How an antibody Fv meets a bacterial DUF1508 domain-containing protein

The target, a DUF1508 domain-containing protein from bacteria: MSNGQYYFNLKASNGEVLVTSEGYTSKAGCMNGVDAVKINAVRGNQFIEKTSSNGKYYFNLKSQNGQIIATSQMYSNKNSMLGGIEAVRRYAPNARLDY
The starting binder, an antibody Fv with heavy chain (HC) and light chain (LC): VH: DVQLQESGPSLVKPSQTLSLTCSVTGDKIIHYIWSWIRKFPGNRLEYMGYVTLTGKAYYNPSLKSRISITRDTSKNQYYLDLNSVTTEDTATYYCANFVLDYWGQGTLVTVSA VL: DIVLTQSPATLSVTPGNSVSLSCRASQSIGDNLHWYQQKSHESPRLLIKYASSLESGIPSRFRGRGRGTRFRLSINSVETEDFGMYFCQQSYKFPPTFGGGTKLEIK

Computed backbone of the complex, before any changes:
Amino acid sequence: MSNGQYYFNLKASNGEVLVTSEGYTSKAGCMNGVDAVKINAVRGNQFIEKTSSNGKYYFNLKSQNGQIIATSQMYSNKNSMLGGIEAVRRYAPNARLDY
Amino acid sequence: DVQLQESGPSLVKPSQTLSLTCSVTGDKIIHYIWSWIRKFPGNRLEYMGYVTLTGKAYYNPSLKSRISITRDTSKNQYYLDLNSVTTEDTATYYCANFVLDYWGQGTLVTVSA
Amino acid sequence: DIVLTQSPATLSVTPGNSVSLSCRASQSIGDNLHWYQQKSHESPRLLIKYASSLESGIPSRFRGRGRGTRFRLSINSVETEDFGMYFCQQSYKFPPTFGGGTKLEIK
């Protein structure tokens, strides 16, 4: 929660941030974003694989209407990015929300 | 260590509302998304719907006009209401988490005159 | 809705033998298929998530595989505790749907 906006992170057990949400202007909007990540992580075709301008790999998670709701960290290779996608799919739906 | 327990009447008359409670222990319901599922005689499972962290509910379209899923965070419970039941609604009803890896014991509800 | 067709409906087996259960989806669902076991008078128990990922506490004799429209659950050397119903479930598209089940019974 910086710059007067709200956002959330999904972290791995080692503290690594797997995805960071979009910025929200209210806490209620941010909570809707948490819902959206959990709902879309289990569904098909909601992950978009990307390459950055410097050749690193990352992914976006989108909602059913195509809006990007979360973005991953940068990965040095494609296999690591794919592992990040799998971690989100398995752990996000059951992740406990920490306030 | 999260546990779910269904409760409510075992017999409901046609045209009445079927109302069930899921009591959750081991953690607070505000942290998760919660589901209702039912199993008909003959082993057919049907996902009924879920209620989210923000209290919004989403329903199987086959039930949308008859179903309501709500929660009471102070009691750590969430609820199923199914209106205008018929004998075809006879089933074992389960509460569960969103991805269906934790289930309650299930409760048989018979709809009969 | 996505229809999941399980076969066979009933599978009779002597303990110690191995079995394979099929689940077929009406459209491609990637690996968004999960397997459950339900014994008499019990709630469903998750065995396999995402076609092939064995859940914690599930014996290694259970193995899932498949992608797209065809999926299988294998049980190597069936034990007496394995008898009961097995269901597949898809999470690809809301609402989640289940297969009609395969009953695994003692021969």
């Amino acid at each position: 929660m910086s710059n007067g906006q709200y956002y959330f992170n999904l972290k791995a057990s080692n503290g690594e941030v797997l995805v960071t949400s979009e910025g929200y202007t209210s806490k209620a909007g941010c909570m809707n974003g948490v819902d959206a990540v959990k709902i879309n992580a289990v569904r098909g075709n909601q992950f978009i694989e990307k390459t950055s301008s410097n050749g690193k790999y990352y992914f976006n998670l989108k909602s059913q209407n195509g809006q990007i709701i979360a973005t991953s960290q940068m990965y040095s290779n494609k296999n690591s990015m794919l592992g990040g996608i799998e971690a989100v799919r398995r752990y996000a739906p059951n992740a406990r929300l920490d306030y | 260590d999260v546990q779910l327990q269904e409760s409510g009447p075992s017999l409901v008359k046609p045209s009445q509302t079927l109302s069930l409670t899921c009591s959750v222990t081991g953690d607070k319901i505000i942290h998760y998304i919660w589901s209702w599922i039912r199993k008909f005689p003959g082993n057919r499972l049907e996902y009924m719907g879920y209620v989210t962290l923000t209290g919004k509910a989403y329903y199987n379209p086959s039930l949308k006009s008859r179903i309501s899923i709500t929660r009471d965070t102070s009691k750590n419970q969430y609820y199923l209401d199914l209106n205008s039941v018929t004998t075809e609604d006879t089933a074992t009803y389960y509460c569960a988490n969103f991805v269906l890896d934790y289930w309650g014991q299930g409760t048989l509800v018979t709809v009969s005159a | 809705d996505i229809v999941l067709t399980q076969s066979p409906a009933t599978l009779s087996v002597t303990p110690g033998n191995s079995v394979s259960l099929s689940c077929r989806a009406s459209q491609s669902i990637g690996d968004n298929l999960h397997w459950y076991q339900q014994k008499s008078h019990e709630s469903p128990r998750l065995l396999i998530k995402y076609a092939s990922s064995l859940e914690s506490g599930i014996p290694s004799r259970f193995r899932g595989r498949g992608r797209g429209t065809r999926f299988r659950l294998s049980i190597n050397s069936v034990e007496t505790e394995d008898f009961g119903m097995y269901f597949c479930q898809q999470s690809y598209k809301f609402p989640p749907t289940f297969g009609g089940g395969t009953k695994l019974e003692i021969k």

The site combines two helical stretches, M31 to V42 and E86 to N94, with the loops R43 to N45 and A95 to D98. It is rich in positive charge (K38, R43, R89, R90, R96), with acidic D35 and a greasy patch around I39 and V42. HC covers D35, K38, I39, N94 and R96; LC covers V42 to N45, R89 and R90. Binder residues always carry HC or LC, residues without a label belong to the target, and numbering runs sequentially along each chain. Every structure and outcome here is computed by a prediction model, and none has been tested by experiment. Each design is compared with the incumbent, the best so far.

What happens when the starting design takes the replacements HC T54W, in CDR-H2, and LC K49Q, in the framework? The design is inferior by the score, and the incumbent stays. HC T54 packs against M31 and N32 and hydrogen-bonds to D35; HC W54 keeps only the M31 packing. A bulky ring probably serves acidic D35 less well than a small hydroxyl. LC position 49 merely grazes R90 either way.

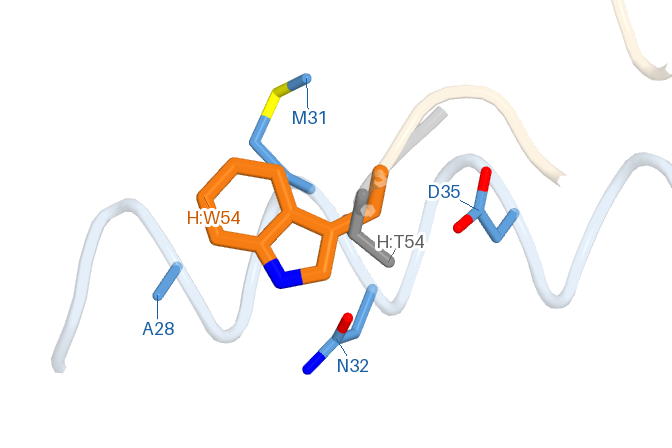
HC T54W near target residues A28, M31, N32 and D35, with the old side chain in gray, the new one in orange and the target in blue. Here and below, any dashes link polar atoms that lie close in one sampled model; some don't hold up in repeat predictions, and the text doesn't count them.

Do HC Y50F, in CDR-H2, and LC S91N, in CDR-L3, change the standing? The design is level with the incumbent by the score, so the incumbent stays. HC F50 still packs on I39 but loses the hydrogen bond to R43, as expected without a hydroxyl. LC N91 loses the side-chain hydrogen bond to the V42 backbone, while nearby LC N32 gains one there and gives up R89. These exchanges may roughly cancel.

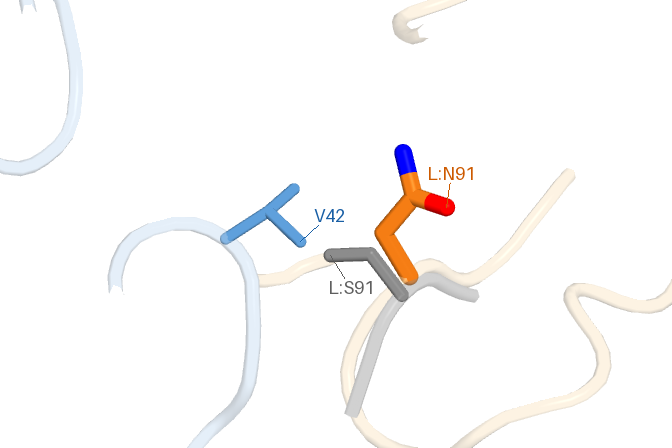
LC S91N near target residue V42.

How does the incumbent respond to HC D101L, in CDR-H3, together with LC S91G and LC Y92K, both in CDR-L3? It is superior to the new design, which is inferior by the score and is dropped. HC L101 cannot replace the hydrogen bond from HC D101 to N94, and LC G91 has no side chain to reach the V42 backbone. LC Y92 packs on G44 and N45 and hydrogen-bonds to both; LC K92 only skims R43 and N45. Its positive charge probably sits poorly beside R43, though the three effects cannot be separated.

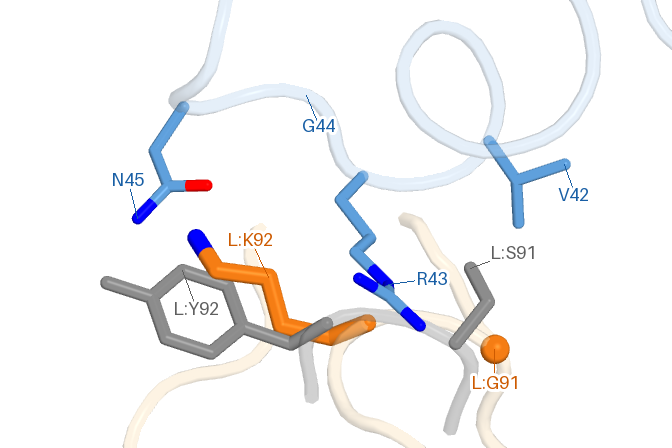
LC Y92K and LC S91G near target residues V42, R43, G44 and N45.

What follows from HC I30P, in CDR-H1, HC F98H, in CDR-H3, and LC Y92R, in CDR-L3? The design is far inferior by the score, and the incumbent remains. Before the change, HC I30 packs on Y99, HC F98 on I39 and V42, and LC Y92 on G44 and N45. The new model is too uncertain to read, so contacts cannot explain the drop. Swapping greasy HC F98 for a more polar ring is one plausible cost.

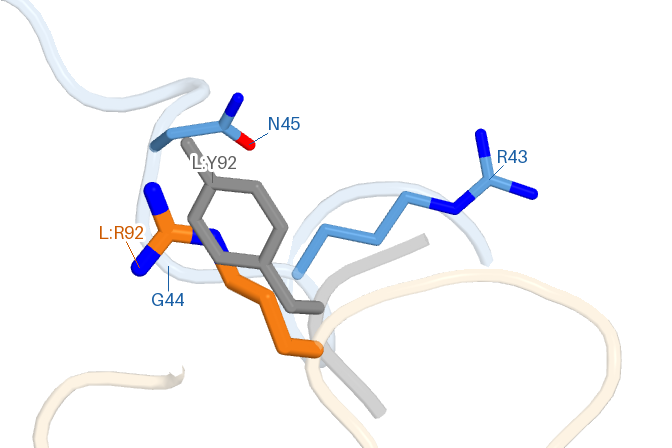
LC Y92R near target residues R43, G44 and N45.

What do HC H31Y, in CDR-H1, and LC S91R, in CDR-L3, do? The design is superior by the score and becomes the incumbent. HC Y31 keeps the hydrogen bond to R96 and the packing on it, but drops contacts with L97 and Y99. LC R91 only brushes V42, R43 and G44, while LC N32 now hydrogen-bonds to the V42 backbone instead of R89. The contact list shows no clear source of the gain; the larger aromatic ring over R96 may help.

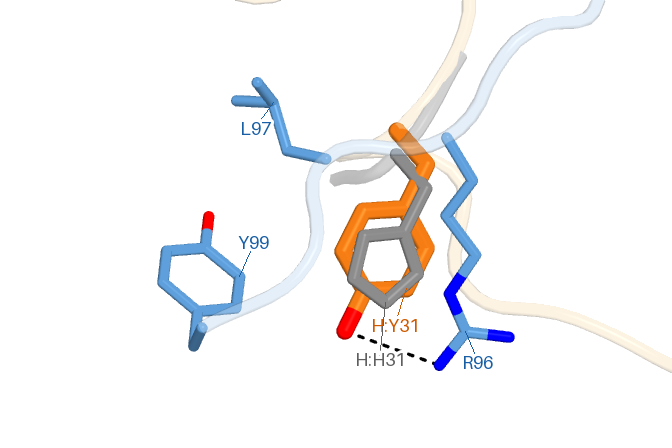
HC H31Y near target residues R96, L97 and Y99.

With those two replacements in place, how do HC Y50H, in CDR-H2, and HC N97I, in CDR-H3, fare? The design is far inferior by the score, and the incumbent stays. HC Y50 packs on I39 and hydrogen-bonds to R43; HC H50 holds neither. HC N97 hydrogen-bonds to N94, whereas HC I97 hardly meets it, probably because a greasy side chain offers that polar residue nothing. HC Y31 also loses its hydrogen bond to R96.

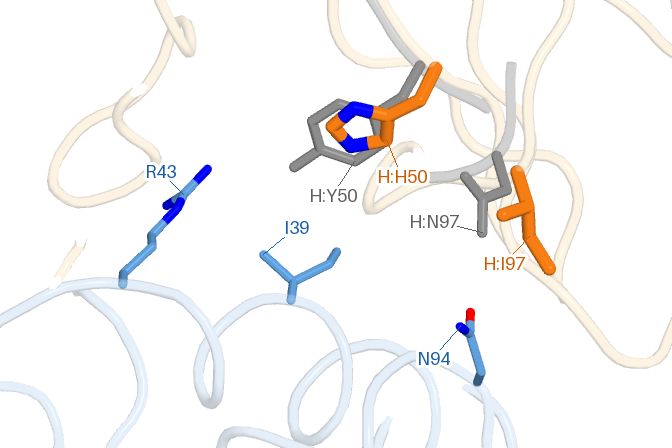
HC Y50H and HC N97I near target residues I39, R43 and N94.

What about HC D27N, in CDR-H1, HC Y50L, in CDR-H2, and LC Y50F, in CDR-L2? This design is far inferior by the score and is not carried forward. In the incumbent, HC D27 forms a salt bridge with R96, HC Y50 contacts I39 and R43, and LC Y50 packs on R89. No trustworthy placement of the new side chains exists, so the cause stays open. HC D27N does remove a negative charge facing a positive one.

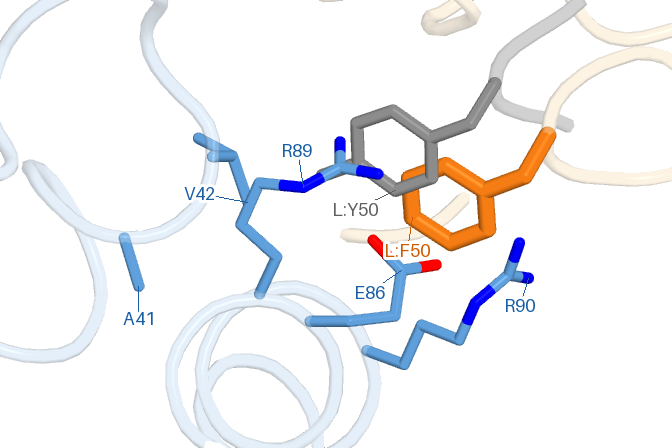
LC Y50F near target residues A41, V42, E86, R89 and R90.

How do HC I33V, in CDR-H1, HC T52N, in CDR-H2, and LC N32F, in CDR-L1, score together? The design is inferior by the score, leaving the incumbent in place. HC V33 packs on I39 instead of K38, and HC N52 keeps its contacts with D35. LC F32 exchanges the hydrogen bond to the V42 backbone for packing on V42, R43 and G44. HC T54 also lets go of D35, so added greasy contact perhaps fails to repay lost polar contact.

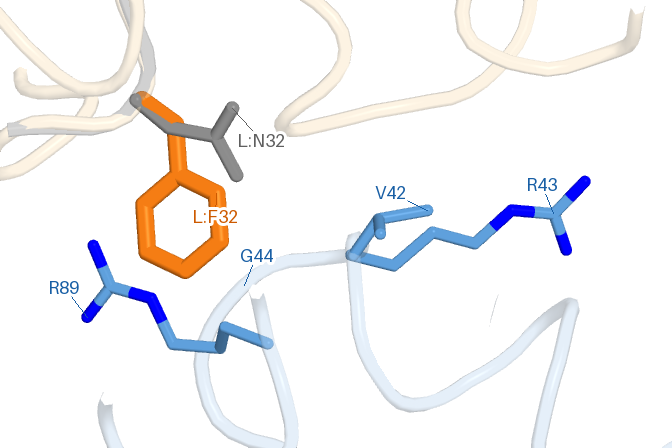
LC N32F near target residues V42, R43, G44 and R89.

And HC I33V again, now with HC D101F, in CDR-H3, and LC Y50F, in CDR-L2? The design is far inferior by the score, and the incumbent holds. HC I33 packs on K38, HC D101 hydrogen-bonds to N94 and LC Y50 packs on R89 beforehand. The new pose cannot be trusted, so none of the three can be singled out. Phenylalanine at HC 101 could not, however, supply a side-chain hydrogen bond to N94.

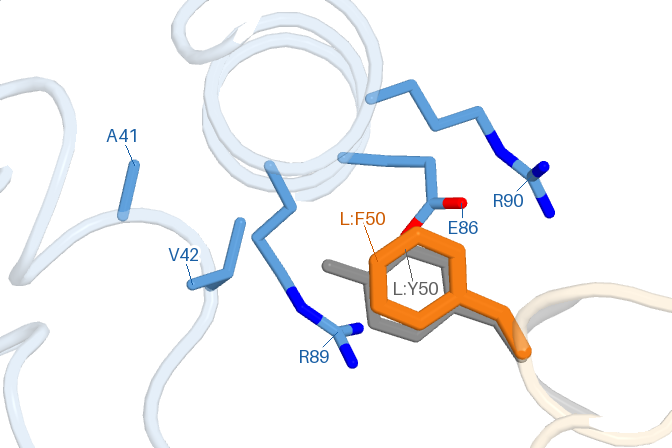
LC Y50F near target residues A41, V42, E86, R89 and R90.

What is the effect of HC I30R and HC I33L, both in CDR-H1, with HC T54S, in CDR-H2? The design is superior by the score and becomes the incumbent. HC L33 packs on I39 as well as K38. HC S54 hydrogen-bonds to N32 and D35 and adds a backbone hydrogen bond to D35, so a small hydroxyl seems to suit this polar spot. HC position 30 has no steady contact before or after, and the share of each replacement is unknown.

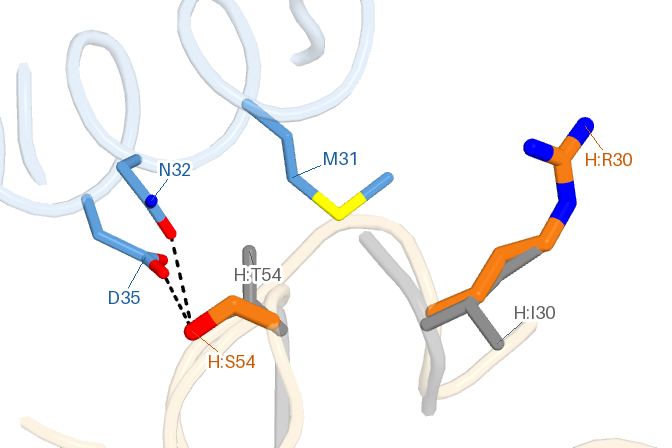
HC T54S and HC I30R near target residues M31, N32 and D35.

Do HC Y31W, in CDR-H1, HC K56Q, in CDR-H2, and LC N32D, in CDR-L1, move the score? The design is on a par with the incumbent, which stays. HC W31 packs on R96 and D98 but loses the hydrogen bond to R96. LC D32 gives up its hydrogen bond to the V42 backbone, and HC position 56 touches nothing steadily. The retained aromatic surface on R96 may offset the lost polar contacts.

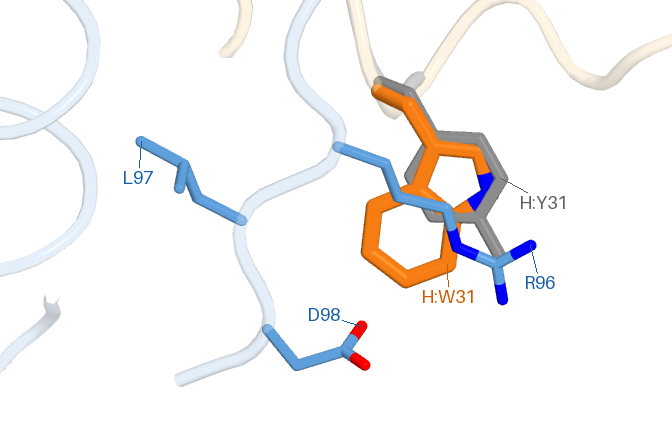
HC Y31W near target residues R96, L97 and D98.

How does the incumbent compare with a version carrying HC Y32T, in CDR-H1, HC Y50V, in CDR-H2, and LC K49W, in the framework? The new design is far inferior by the score and is set aside. HC Y32 packs on N94 and HC Y50 on I39, with a hydrogen bond to R43; LC K49 lies near R90. The new model gives no dependable contacts, but losing two aromatic rings at once is a likely burden.

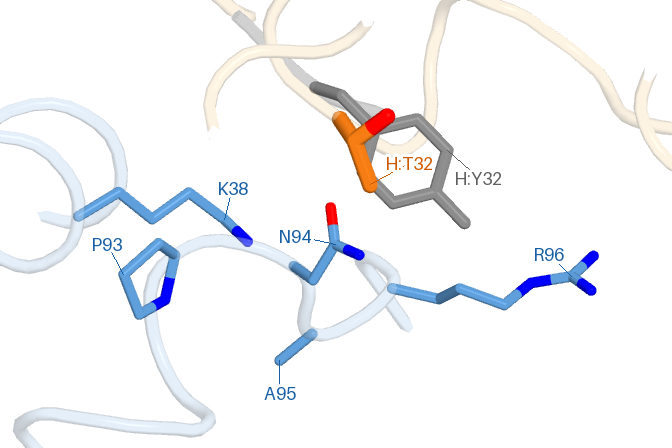
HC Y32T near target residues K38, P93, N94, A95 and R96.

What if HC Y31H, in CDR-H1, and LC R91S, in CDR-L3, return both positions to their starting residues? The design is inferior by the score, and the incumbent stays. Yet HC H31 keeps its R96 contacts and adds hydrogen bonds to L97, while LC S91 regains one to the V42 backbone. On the other side, HC Y32 loses N94, HC L33 loses I39 and HC Y50 loses its hydrogen bond to R43. Those losses may outweigh the gains, but the pair still cannot be split.

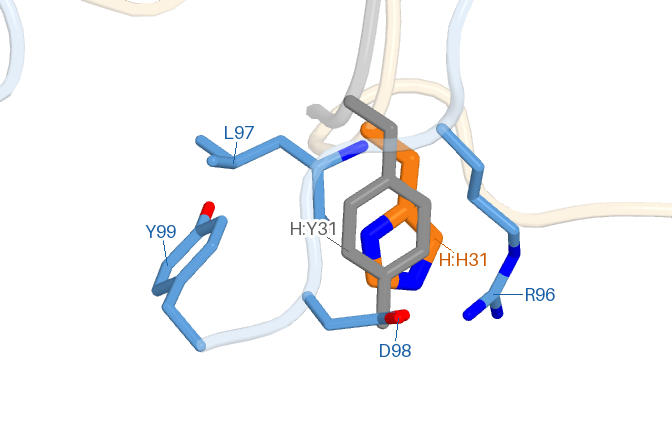
HC Y31H near target residues R96, L97, D98 and Y99.

What do HC L53Q, in CDR-H2, LC G30D, in CDR-L1, and LC F94H, in CDR-L3, bring? The design is superior by the score and becomes the incumbent. HC L53 packs on V34, D35 and K38; HC Q53 hydrogen-bonds to K38 instead, and the backbone hydrogen bond to D35 survives. A polar side chain plausibly suits this charged surface. LC H94 still packs on R43, and LC D30 makes no steady contact, so credit remains shared.

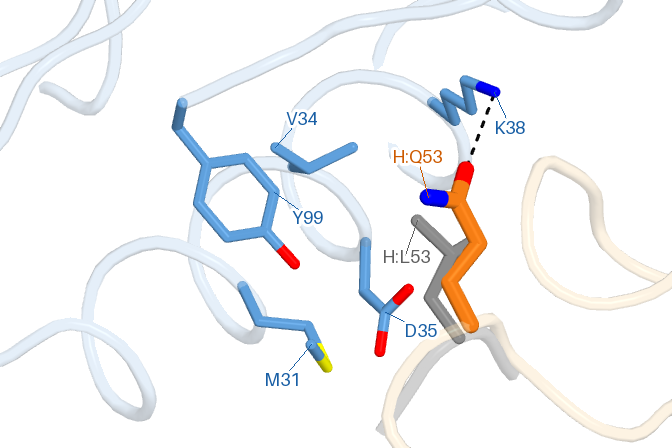
HC L53Q near target residues M31, V34, D35, K38 and Y99.

Next, how do HC Q53Y, in CDR-H2, and LC S53A, in CDR-L2, perform? The design is inferior by the score, and the incumbent stays. HC Y53 packs on M31, V34 and L97 and keeps the backbone hydrogen bond to D35, but loses the one to K38. LC A53 has no hydroxyl to hydrogen-bond with R90. Lost polar contacts are the likelier cost, whichever chain matters more.

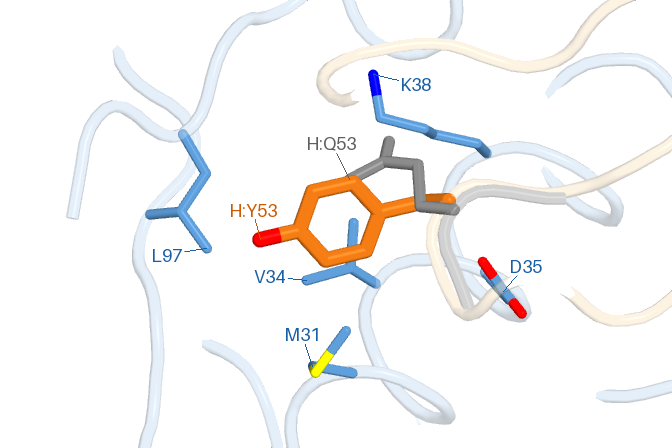
HC Q53Y near target residues M31, V34, D35, K38 and L97.

What becomes of the incumbent with HC Y31V, in CDR-H1, HC Y58Q, in CDR-H2, and LC Y92E, in CDR-L3? The design is far inferior by the score and is not kept. HC V31 gains contacts with L97 and D98 but loses the side-chain hydrogen bond to R96. LC E92 loses both the packing on G44 and the backbone pairing there, and HC Y58 gives up a light touch on I39. The missing aromatic rings probably matter more than the new contacts.

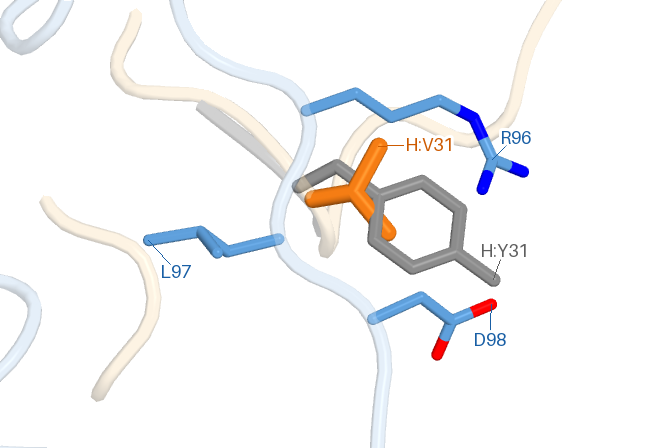
HC Y31V near target residues R96, L97 and D98.

Can HC Y32R, in CDR-H1, LC S53E, in CDR-L2, and LC Y92T, in CDR-L3, do better? The design is far inferior by the score, so the incumbent stays. HC R32 still packs on N94 but lies close to K38, where like charges should repel. LC E53 does form a salt bridge with R90, evidently not enough to rescue the set. LC T92 keeps the backbone pairing with G44 but not the packing.

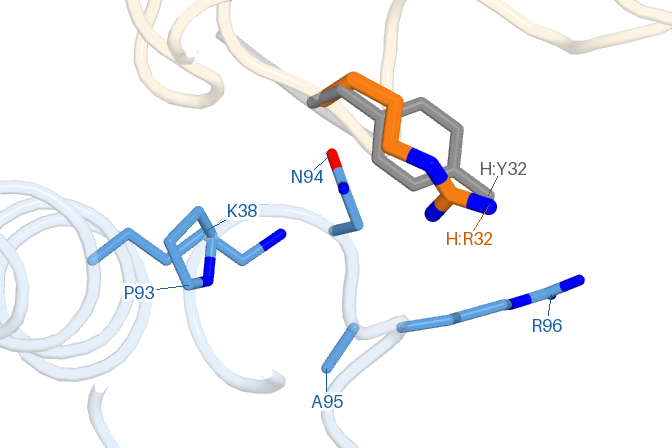
HC Y32R near target residues K38, P93, N94, A95 and R96.

Finally, what do HC F98L and LC Y92L, in CDR-H3 and CDR-L3, do? The design is far inferior by the score, and the incumbent stands. HC F98 packs on I39 and V42, whereas HC L98 only nears K38. LC L92 packs on N45 but loses G44 altogether. Leucine is greasy too, so the flat aromatic ring itself may be what these places favor.

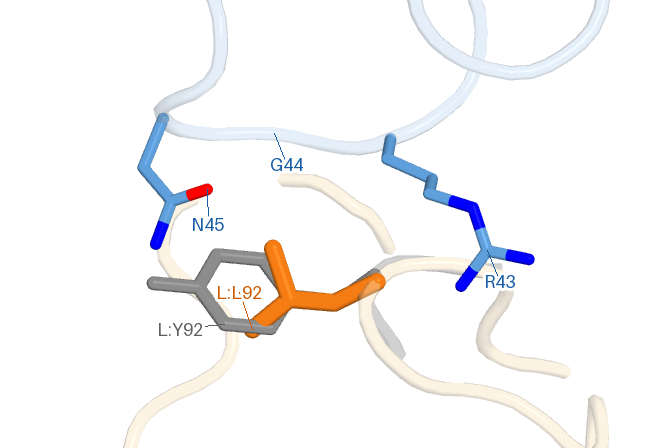
LC Y92L near target residues R43, G44 and N45.

The overall best is therefore the design with HC I30R, H31Y, I33L, L53Q and T54S and LC G30D, S91R and F94H, far superior to the start by the score: VH: DVQLQESGPSLVKPSQTLSLTCSVTGDKIRYYLWSWIRKFPGNRLEYMGYVTQSGKAYYNPSLKSRISITRDTSKNQYYLDLNSVTTEDTATYYCANFVLDYWGQGTLVTVSA VL: DIVLTQSPATLSVTPGNSVSLSCRASQSIDDNLHWYQQKSHESPRLLIKYASSLESGIPSRFRGRGRGTRFRLSINSVETEDFGMYFCQQRYKHPPTFGGGTKLEIK

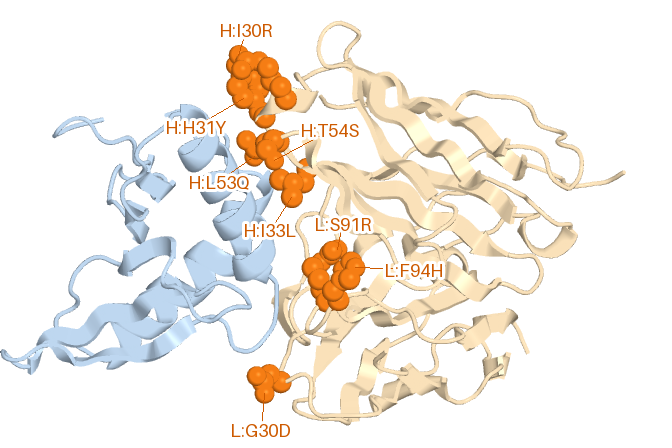
The whole final complex, with the target in pale blue, the binder in pale orange and the side chains that differ from the start as orange spheres.

What does this target want from a binder? The predictions favor aromatic side chains at HC 50 and HC 98 over I39 and V42. Phenylalanine at HC 50 holds level, while smaller or more polar choices at either position appear only in far inferior designs. Tyrosine is also favored at HC 32 by N94 and at LC 92 by G44, and at HC 31 tyrosine or tryptophan suits R96. HC 33 does best as leucine. Near D35 and N32, HC 54 should stay small with a hydroxyl, and HC 53 seems better polar, beside K38. Polar HC 97 and HC 101 serve N94, while LC S53 serves R90 and LC Y50 covers R89.

The predictions advise against greasy residues at the N94 contacts, bulk at HC 54, and extra positive charge at HC 32 or LC 92. That last caution is local, since LC R91 belongs to the best design and packs on V42 there. Because replacements always came in groups, these are leanings for single positions, not proofs.